# Nanobody mutations against a Duganella HPt domain-containing protein

Target, an HPt domain-containing protein from Duganella: MSTAIYQAIDPAVLMRLAGDRSTFRVLAQTFMEHAPELFRQLVSALQRGDYAAIGRLSHSLKGMTTLVGADRLTAQLQALEVAARSQQPAETPELGRLFMQVLTEVTASVEDDSIAA

Starting nanobody, numbered sequentially along the chain: QVQLQESGGGLVMTGGSLRLSCAVSGRTLRILAMAWFRQAPGKEREFVSGMNLVLDETYSADSVKDRFTISRDKTKNTVYLQMNSLKPEDTAVYYCAASRGYNYDAKDRPSLYRYWGQGTQVTVSS

Folding the sequences together gives this model.
Amino acid sequence: MSTAIYQAIDPAVLMRLAGDRSTFRVLAQTFMEHAPELFRQLVSALQRGDYAAIGRLSHSLKGMTTLVGADRLTAQLQALEVAARSQQPAETPELGRLFMQVLTEVTASVEDDSIAA
Amino acid sequence: QVQLQESGGGLVMTGGSLRLSCAVSGRTLRILAMAWFRQAPGKEREFVSGMNLVLDETYSADSVKDRFTISRDKTKNTVYLQMNSLKPEDTAVYYCAASRGYNYDAKDRPSLYRYWGQGTQVTVSS
Repeated sequence: MSTAIYQAIDPAVLMRLAGDRSTFRVLAQTFMEHAPELFRQLVSALQRGDYAAIGRLSHSLKGMTTLVGADRLTAQLQALEVAARSQQPAETPELGRLFMQVLTEVTASVEDDSIAA
Repeated sequence: QVQLQESGGGLVMTGGSLRLSCAVSGRTLRILAMAWFRQAPGKEREFVSGMNLVLDETYSADSVKDRFTISRDKTKNTVYLQMNSLKPEDTAVYYCAASRGYNYDAKDRPSLYRYWGQGTQVTVSS
């Protein structure tokens, strides 16, 4: 089993919250079920320049990415939220690439029995 | 468990068109990407076209990008490959593939795809 598959998330963060493997899987699956729609809405808001929506969606998604230890994505979402509240654009290099990496790693973590409390 | 079933292959004349379908069934949650590959006799399986199902982004091999289009119908859990201006060199078995992950740098590699259909034959005659 590879031990170096998590570069965009830290599953220990979620495991500390979950306390056991069963709860970890439920929380990770909740991320997989809800985060993609929030991200699609955020991308749409970015394309429209809708700063109110960018702020709300960045904030909501940031809450989820924090739970899975996705520090880099969380930092980009924080920057988006701050800039949106001042009605300013923010640089978001490769936001989609980073989100897809986070989502891929969360998905893999559901099947990774080596993650223990 | 994800099952993939291709259809729409057959015999077509040079310059013609075909539309391949890939029906996705089973536990389809958490499928992040789908792609079409093809394999001609005596050749290695090669990437044709793929799709990021989360962001609806598409990508095609340079050899087909102006002629083939990947798309999906979310209501039917089906992915399509529209093939236009077909040439004899497009003759191959076409495979649908799916993945629970997505990697922008390697989205065209068969090793990224865990689930595979049985394939459908496309034959382009002159």

All structures and binding effects described here are computed, not measured.

## G101F

The binder's G101, in CDR3, only grazes target T104. The predicted effect of G101F on binding is unfavorable. Phenylalanine packs against target T104, T107 and A108, so added contact is not enough. The loop may need glycine's small size or flexibility.

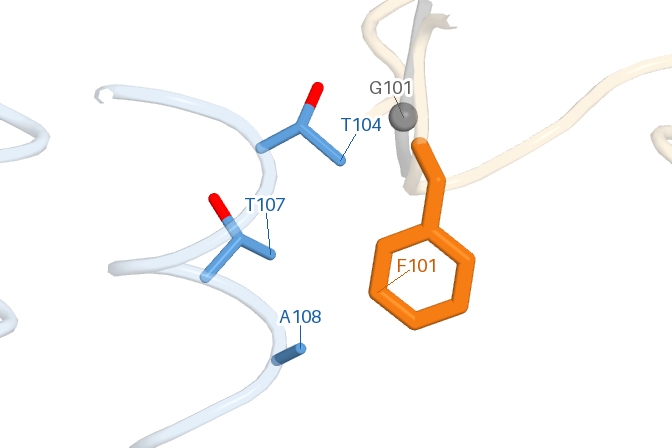
G101F beside target T104, T107 and A108, with the old side chain gray, the new one orange and target residues blue. Each close-up shows one of several predicted models, with close polar atoms joined by dashes; the text follows the consensus of the predictions, so the two can differ.

## R100K + Y102K

In CDR3, R100 forms a salt bridge with target E111, while Y102 packs against target M100 and makes a backbone hydrogen bond with T104. Set against the working design, still the starting sequence, this variant's predicted binding is far inferior. No reliable pose emerges. Lysine keeps arginine's charge but cannot mimic tyrosine's ring, making Y102K the likelier cause.

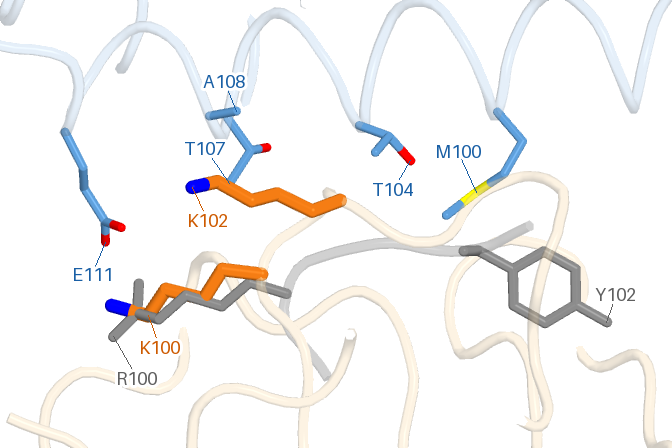
R100K + Y102K near target M100, T104 and E111.

## Y102E + Y104W

The binder's Y102 and Y104 both lie against target M100, and Y104 also meets R97. With both mutations introduced, predicted affinity falls sharply. The model cannot place the binder with confidence. A carboxylate may suit methionine poorly, or tryptophan may be too bulky.

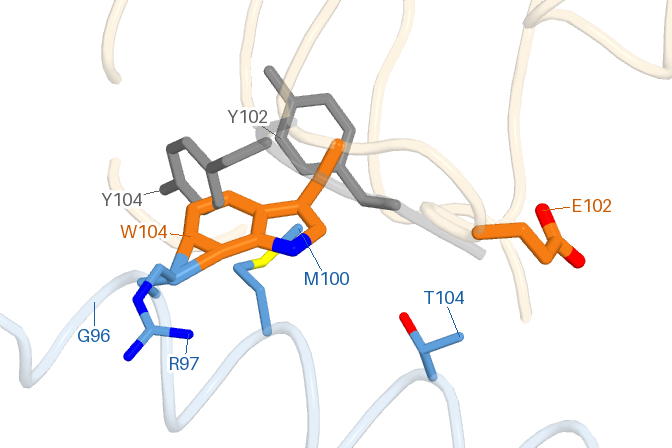
Y102E + Y104W near target R97, M100 and T104.

## R100Y

This mutation replaces the arginine that pairs with target E111. Given R100Y, the binder is expected to bind about as well as before. Tyrosine only brushes target T107, so the salt bridge appears dispensable, perhaps because water competes for both charges. The working design keeps R100.

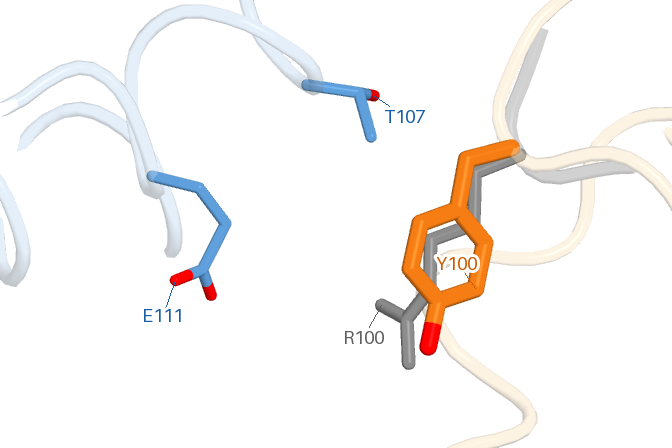
R100Y near target T107 and E111.

## L32N + D105N

The binder's L32, in CDR1, packs against target L103 and T104, and D105, in CDR3, forms a salt bridge with target R97. The pair's predicted effect is strongly unfavorable. The binding pose becomes uncertain. Losing either the hydrophobic contact or the charge pair could be responsible.

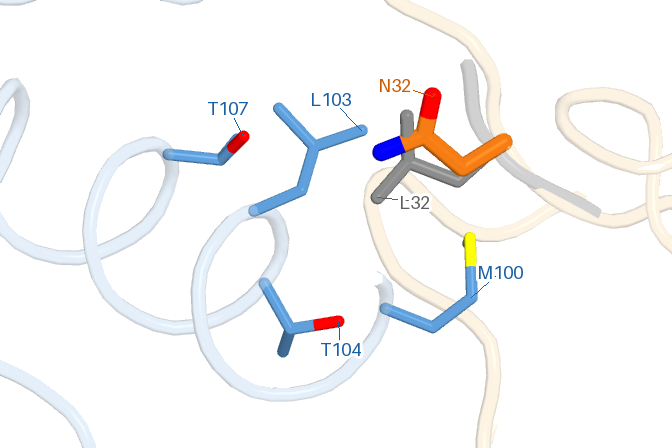
L32N, with the variant laid onto the earlier design's pose, near target M100, L103 and T104.

## L32V

Here only the leucine resting on target L103 and T104 changes. The variant's predicted binding is inferior to the working design's. Valine just reaches target M100 and L103, and the binder's V54 also loses its packing on L103. The shorter side chain probably underfills this hydrophobic patch.

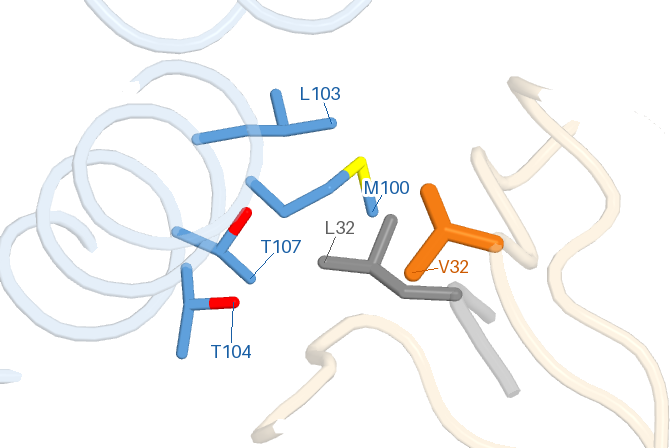
L32V near target M100, L103 and T104.

## R30S + D105N

R30, in CDR1, lies against target M32, and D105 pairs with target R97. With both replaced, predicted affinity holds steady, and the working design stands. S30 lightly touches target M32 and T107, and N105 keeps only slight contact with R97. This salt bridge also seems expendable, pointing to L32N as the main liability in L32N + D105N.

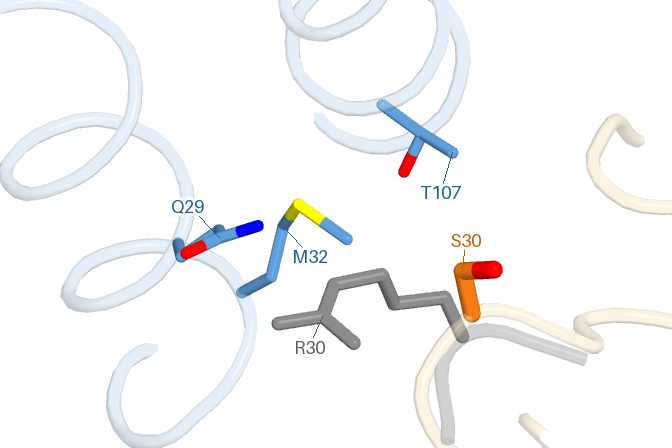
R30S near target M32 and T107.

## A106T + P110A

Neither of these CDR3 residues touches the target steadily. Given both mutations, the binder is predicted to bind better, and this variant becomes the working design. The new residues also stay off the target, but the binder's R30 gains a hydrogen bond to the backbone of target M32. An indirect effect on loop shape is plausible, though neither mutation can be credited alone.

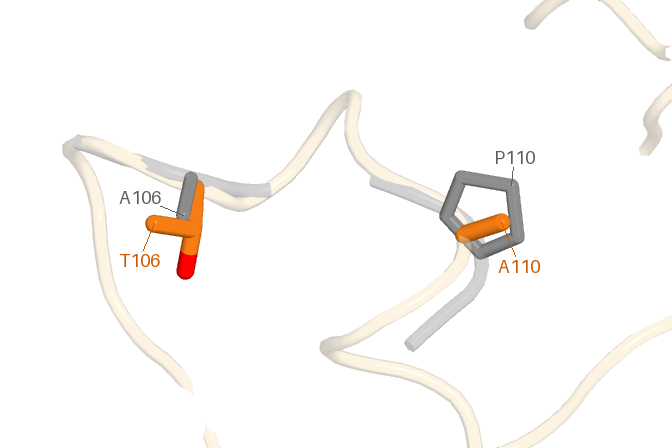
A106T + P110A, with no target residue close enough to be drawn.

## G101H

The binder's G101 still makes only glancing contact with target T104. The predicted effect of G101H is strongly unfavorable. Histidine packs against T104, yet like phenylalanine it does worse than glycine. This suggests little room for a ring, or a backbone shape that glycine adopts most easily.

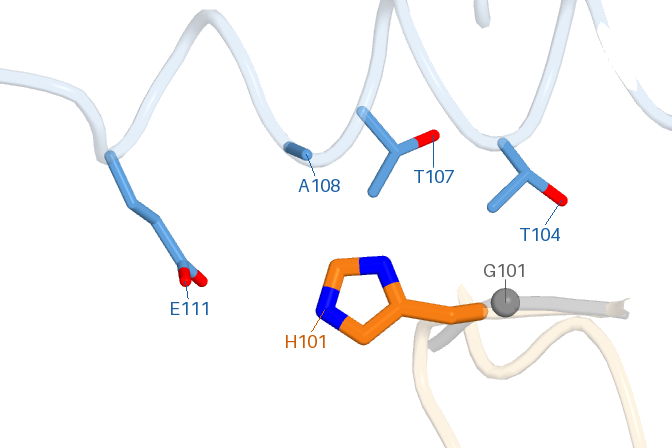
G101H near target T104, T107 and A108.

## Y102Q + Y104S

The two binder tyrosines cover target M100, with Y102 also bonding to T104 and Y104 resting on R97. Against the working design, the variant's predicted binding is far inferior. No dependable pose is found. These smaller polar side chains probably cannot replace the broad surfaces that aromatic rings offer methionine.

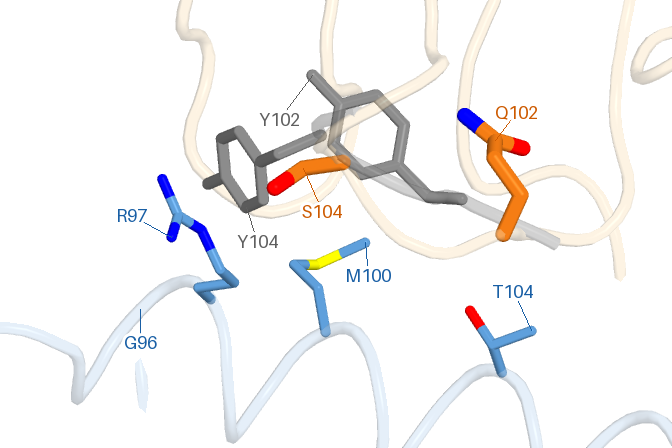
Y102Q + Y104S near target R97, M100 and T104.

## L32I + R114W

The binder's L32 packs against target L103, while R114, in CDR3, grazes target E111. With these mutations, predicted affinity falls. I32 still meets L103, and W114 makes no lasting contact. Binder R30 gains a salt bridge with target E33, but in CDR2, V54 loses its packing on target L103 and L55 on M100. As with valine, branching near the backbone at position 32 may unsettle neighboring contacts, although R114W could contribute.

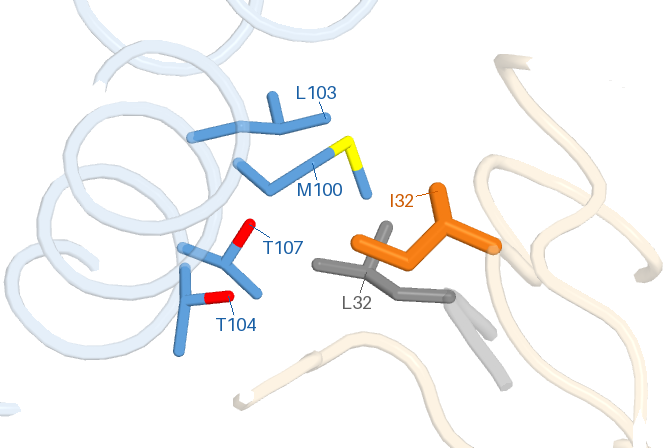
L32I near target M100, L103 and T104.

## R30Q + Y104I

R30 hydrogen-bonds to the backbone of target M32, and Y104 packs against target R97 and M100. Given this pair, the binder is expected to bind much worse. Q30 packs against target M32 and T107, and binder L32 picks up T104, but I104 leaves M100 and scarcely reaches R97. Since position 30 has tolerated serine, the missing ring is the likelier cause.

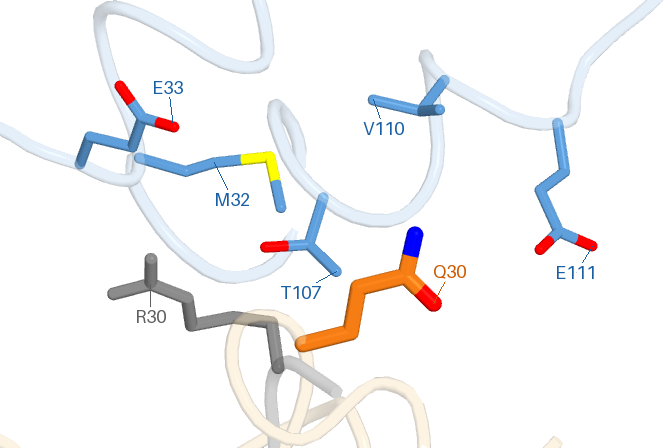
R30Q near target M32, E33 and T107.

## R100H

The binder's R100 still forms its salt bridge with target E111. The predicted effect of R100H is favorable, and the mutation joins the working design. Histidine gives up the bridge and only skims target T107. Tyrosine did the same without benefit, so the contacts do not explain the gain.

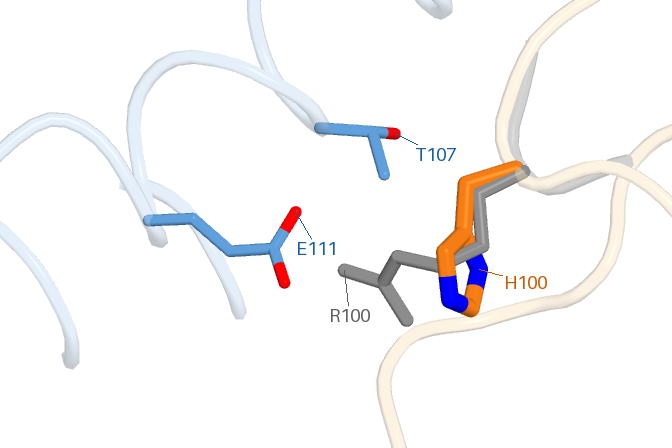
R100H near target T107 and E111.

## N103D

The binder's N103 sits between the CDR3 tyrosines without steady target contact. The variant's predicted binding is indistinguishable from the working design's, and it is not adopted. Aspartate also stays clear of the target, so its charge probably matters little.

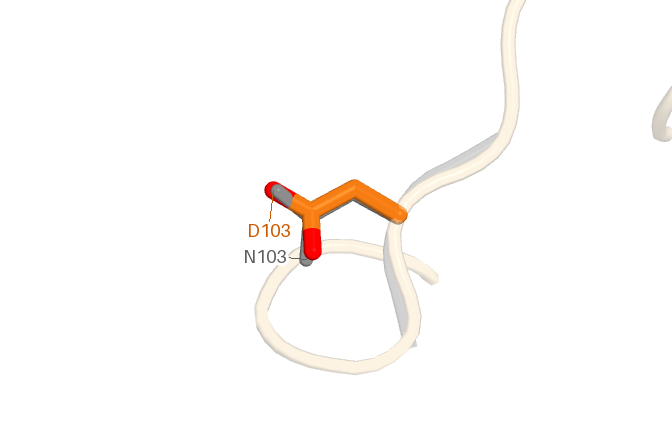
N103D, with no target residue close enough to be drawn.

## V54I

The binder's V54 packs against target M100 and L103 and makes a backbone hydrogen bond with R40. With V54I introduced, predicted affinity holds steady, and valine stays. Isoleucine preserves these contacts and reaches target P36. The site seems to accept an extra carbon without rewarding it.

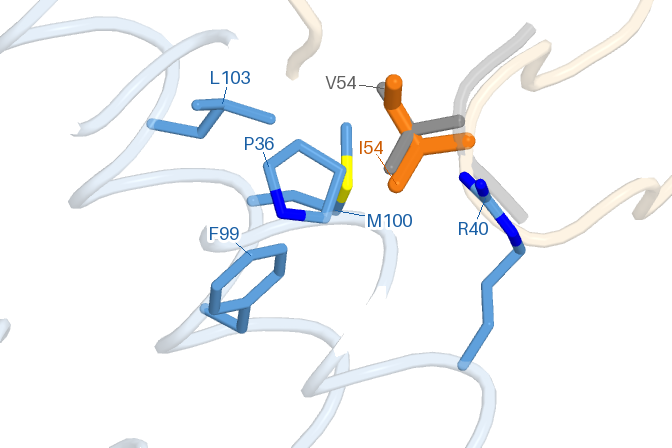
V54I near target P36, R40, M100 and L103.

## R30L + D56Q

R30 bonds to the backbone of target M32 and now also packs against P36, while D56, in CDR2, has no steady contact. Given both mutations, the binder is predicted to bind much worse. L30 rests on M32 and Q56 stays off the target, but the pose shifts and binder L29 loses target V110. Either mutation might cause the displacement.

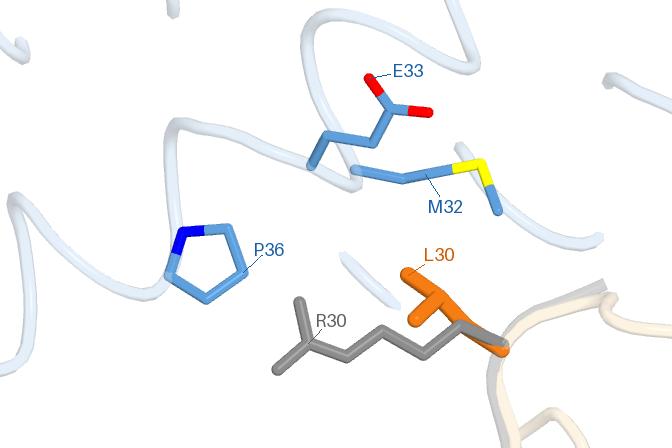
R30L near target M32, E33 and P36.

## R30P + D108Y

R30 contacts target M32 and P36, whereas D108, in CDR3, has no steady partner on the target. The pair's predicted effect is favorable, and both mutations enter the working design. Proline gives up the hydrogen bond and packs against target M32 and T107, while Y108 makes no lasting contact. Proline may stiffen CDR1 in a useful shape, but an indirect contribution from Y108 cannot be excluded.

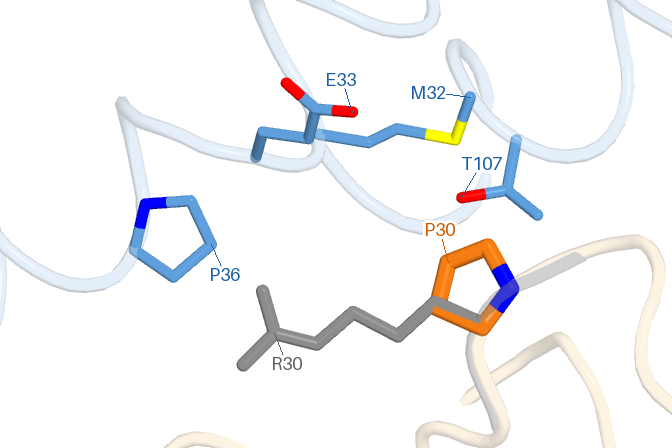
R30P near target M32, P36 and T107.

## L29Y + Y102D

L29, in CDR1, packs against target T107, V110 and E111, and Y102 holds its contacts with target M100 and T104. Compared with the working design, this variant's predicted binding is far inferior. The model finds no convincing pose. Tyrosine may crowd position 29, and aspartate puts a charge where an aromatic ring met methionine.

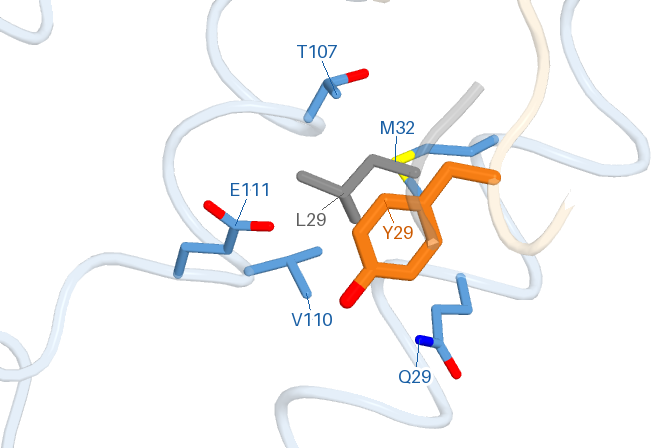
L29Y near target T107, V110 and E111.

## What the target asks of a binder

The best design carries R30P + R100H + A106T + D108Y + P110A. It is predicted to bind far better than the start, with a confidently modelled interface.

Final sequence: QVQLQESGGGLVMTGGSLRLSCAVSGRTLPILAMAWFRQAPGKEREFVSGMNLVLDETYSADSVKDRFTISRDKTKNTVYLQMNSLKPEDTAVYYCAASHGYNYDTKYRASLYRYWGQGTQVTVSS

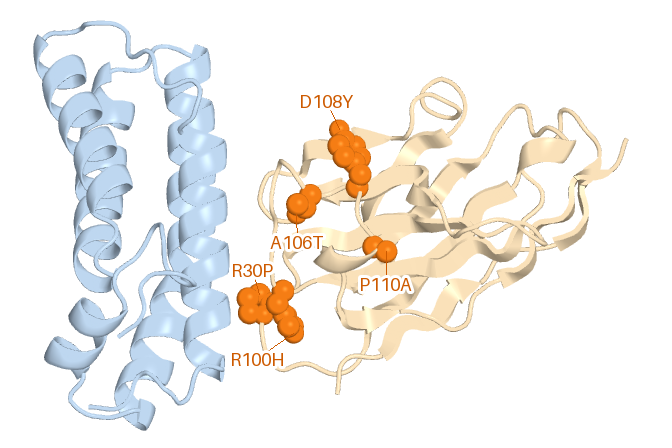
The final complex, with the target pale blue, the binder pale orange and side chains that differ from the start as orange spheres.

The predictions favor close hydrophobic packing on the target's helical surface around M100 and L103. Binder L32, N52, V54, L55, Y102 and Y104 all meet M100, and L55 also reaches target F39. Leucine is preferred at binder position 32, while valine or isoleucine serves at 54. Both tyrosines are best kept: every variant replacing either fares far worse, although each carries a second mutation. Toward target M32, T107 and V110, the favored design presents the nonpolar L29 and P30.

Salt bridges appear secondary. Binder D105 and R114 pair with target R97 and E111 in the final model, yet D105N is tolerated alongside R30S, and histidine is favored over the bridging arginine at binder position 100. CDR3 positions away from the target may help indirectly.

The predictions argue against rings in place of binder G101, shorter or polar side chains at 32, and trading the aromatic cover of target M100 for polar or charged groups.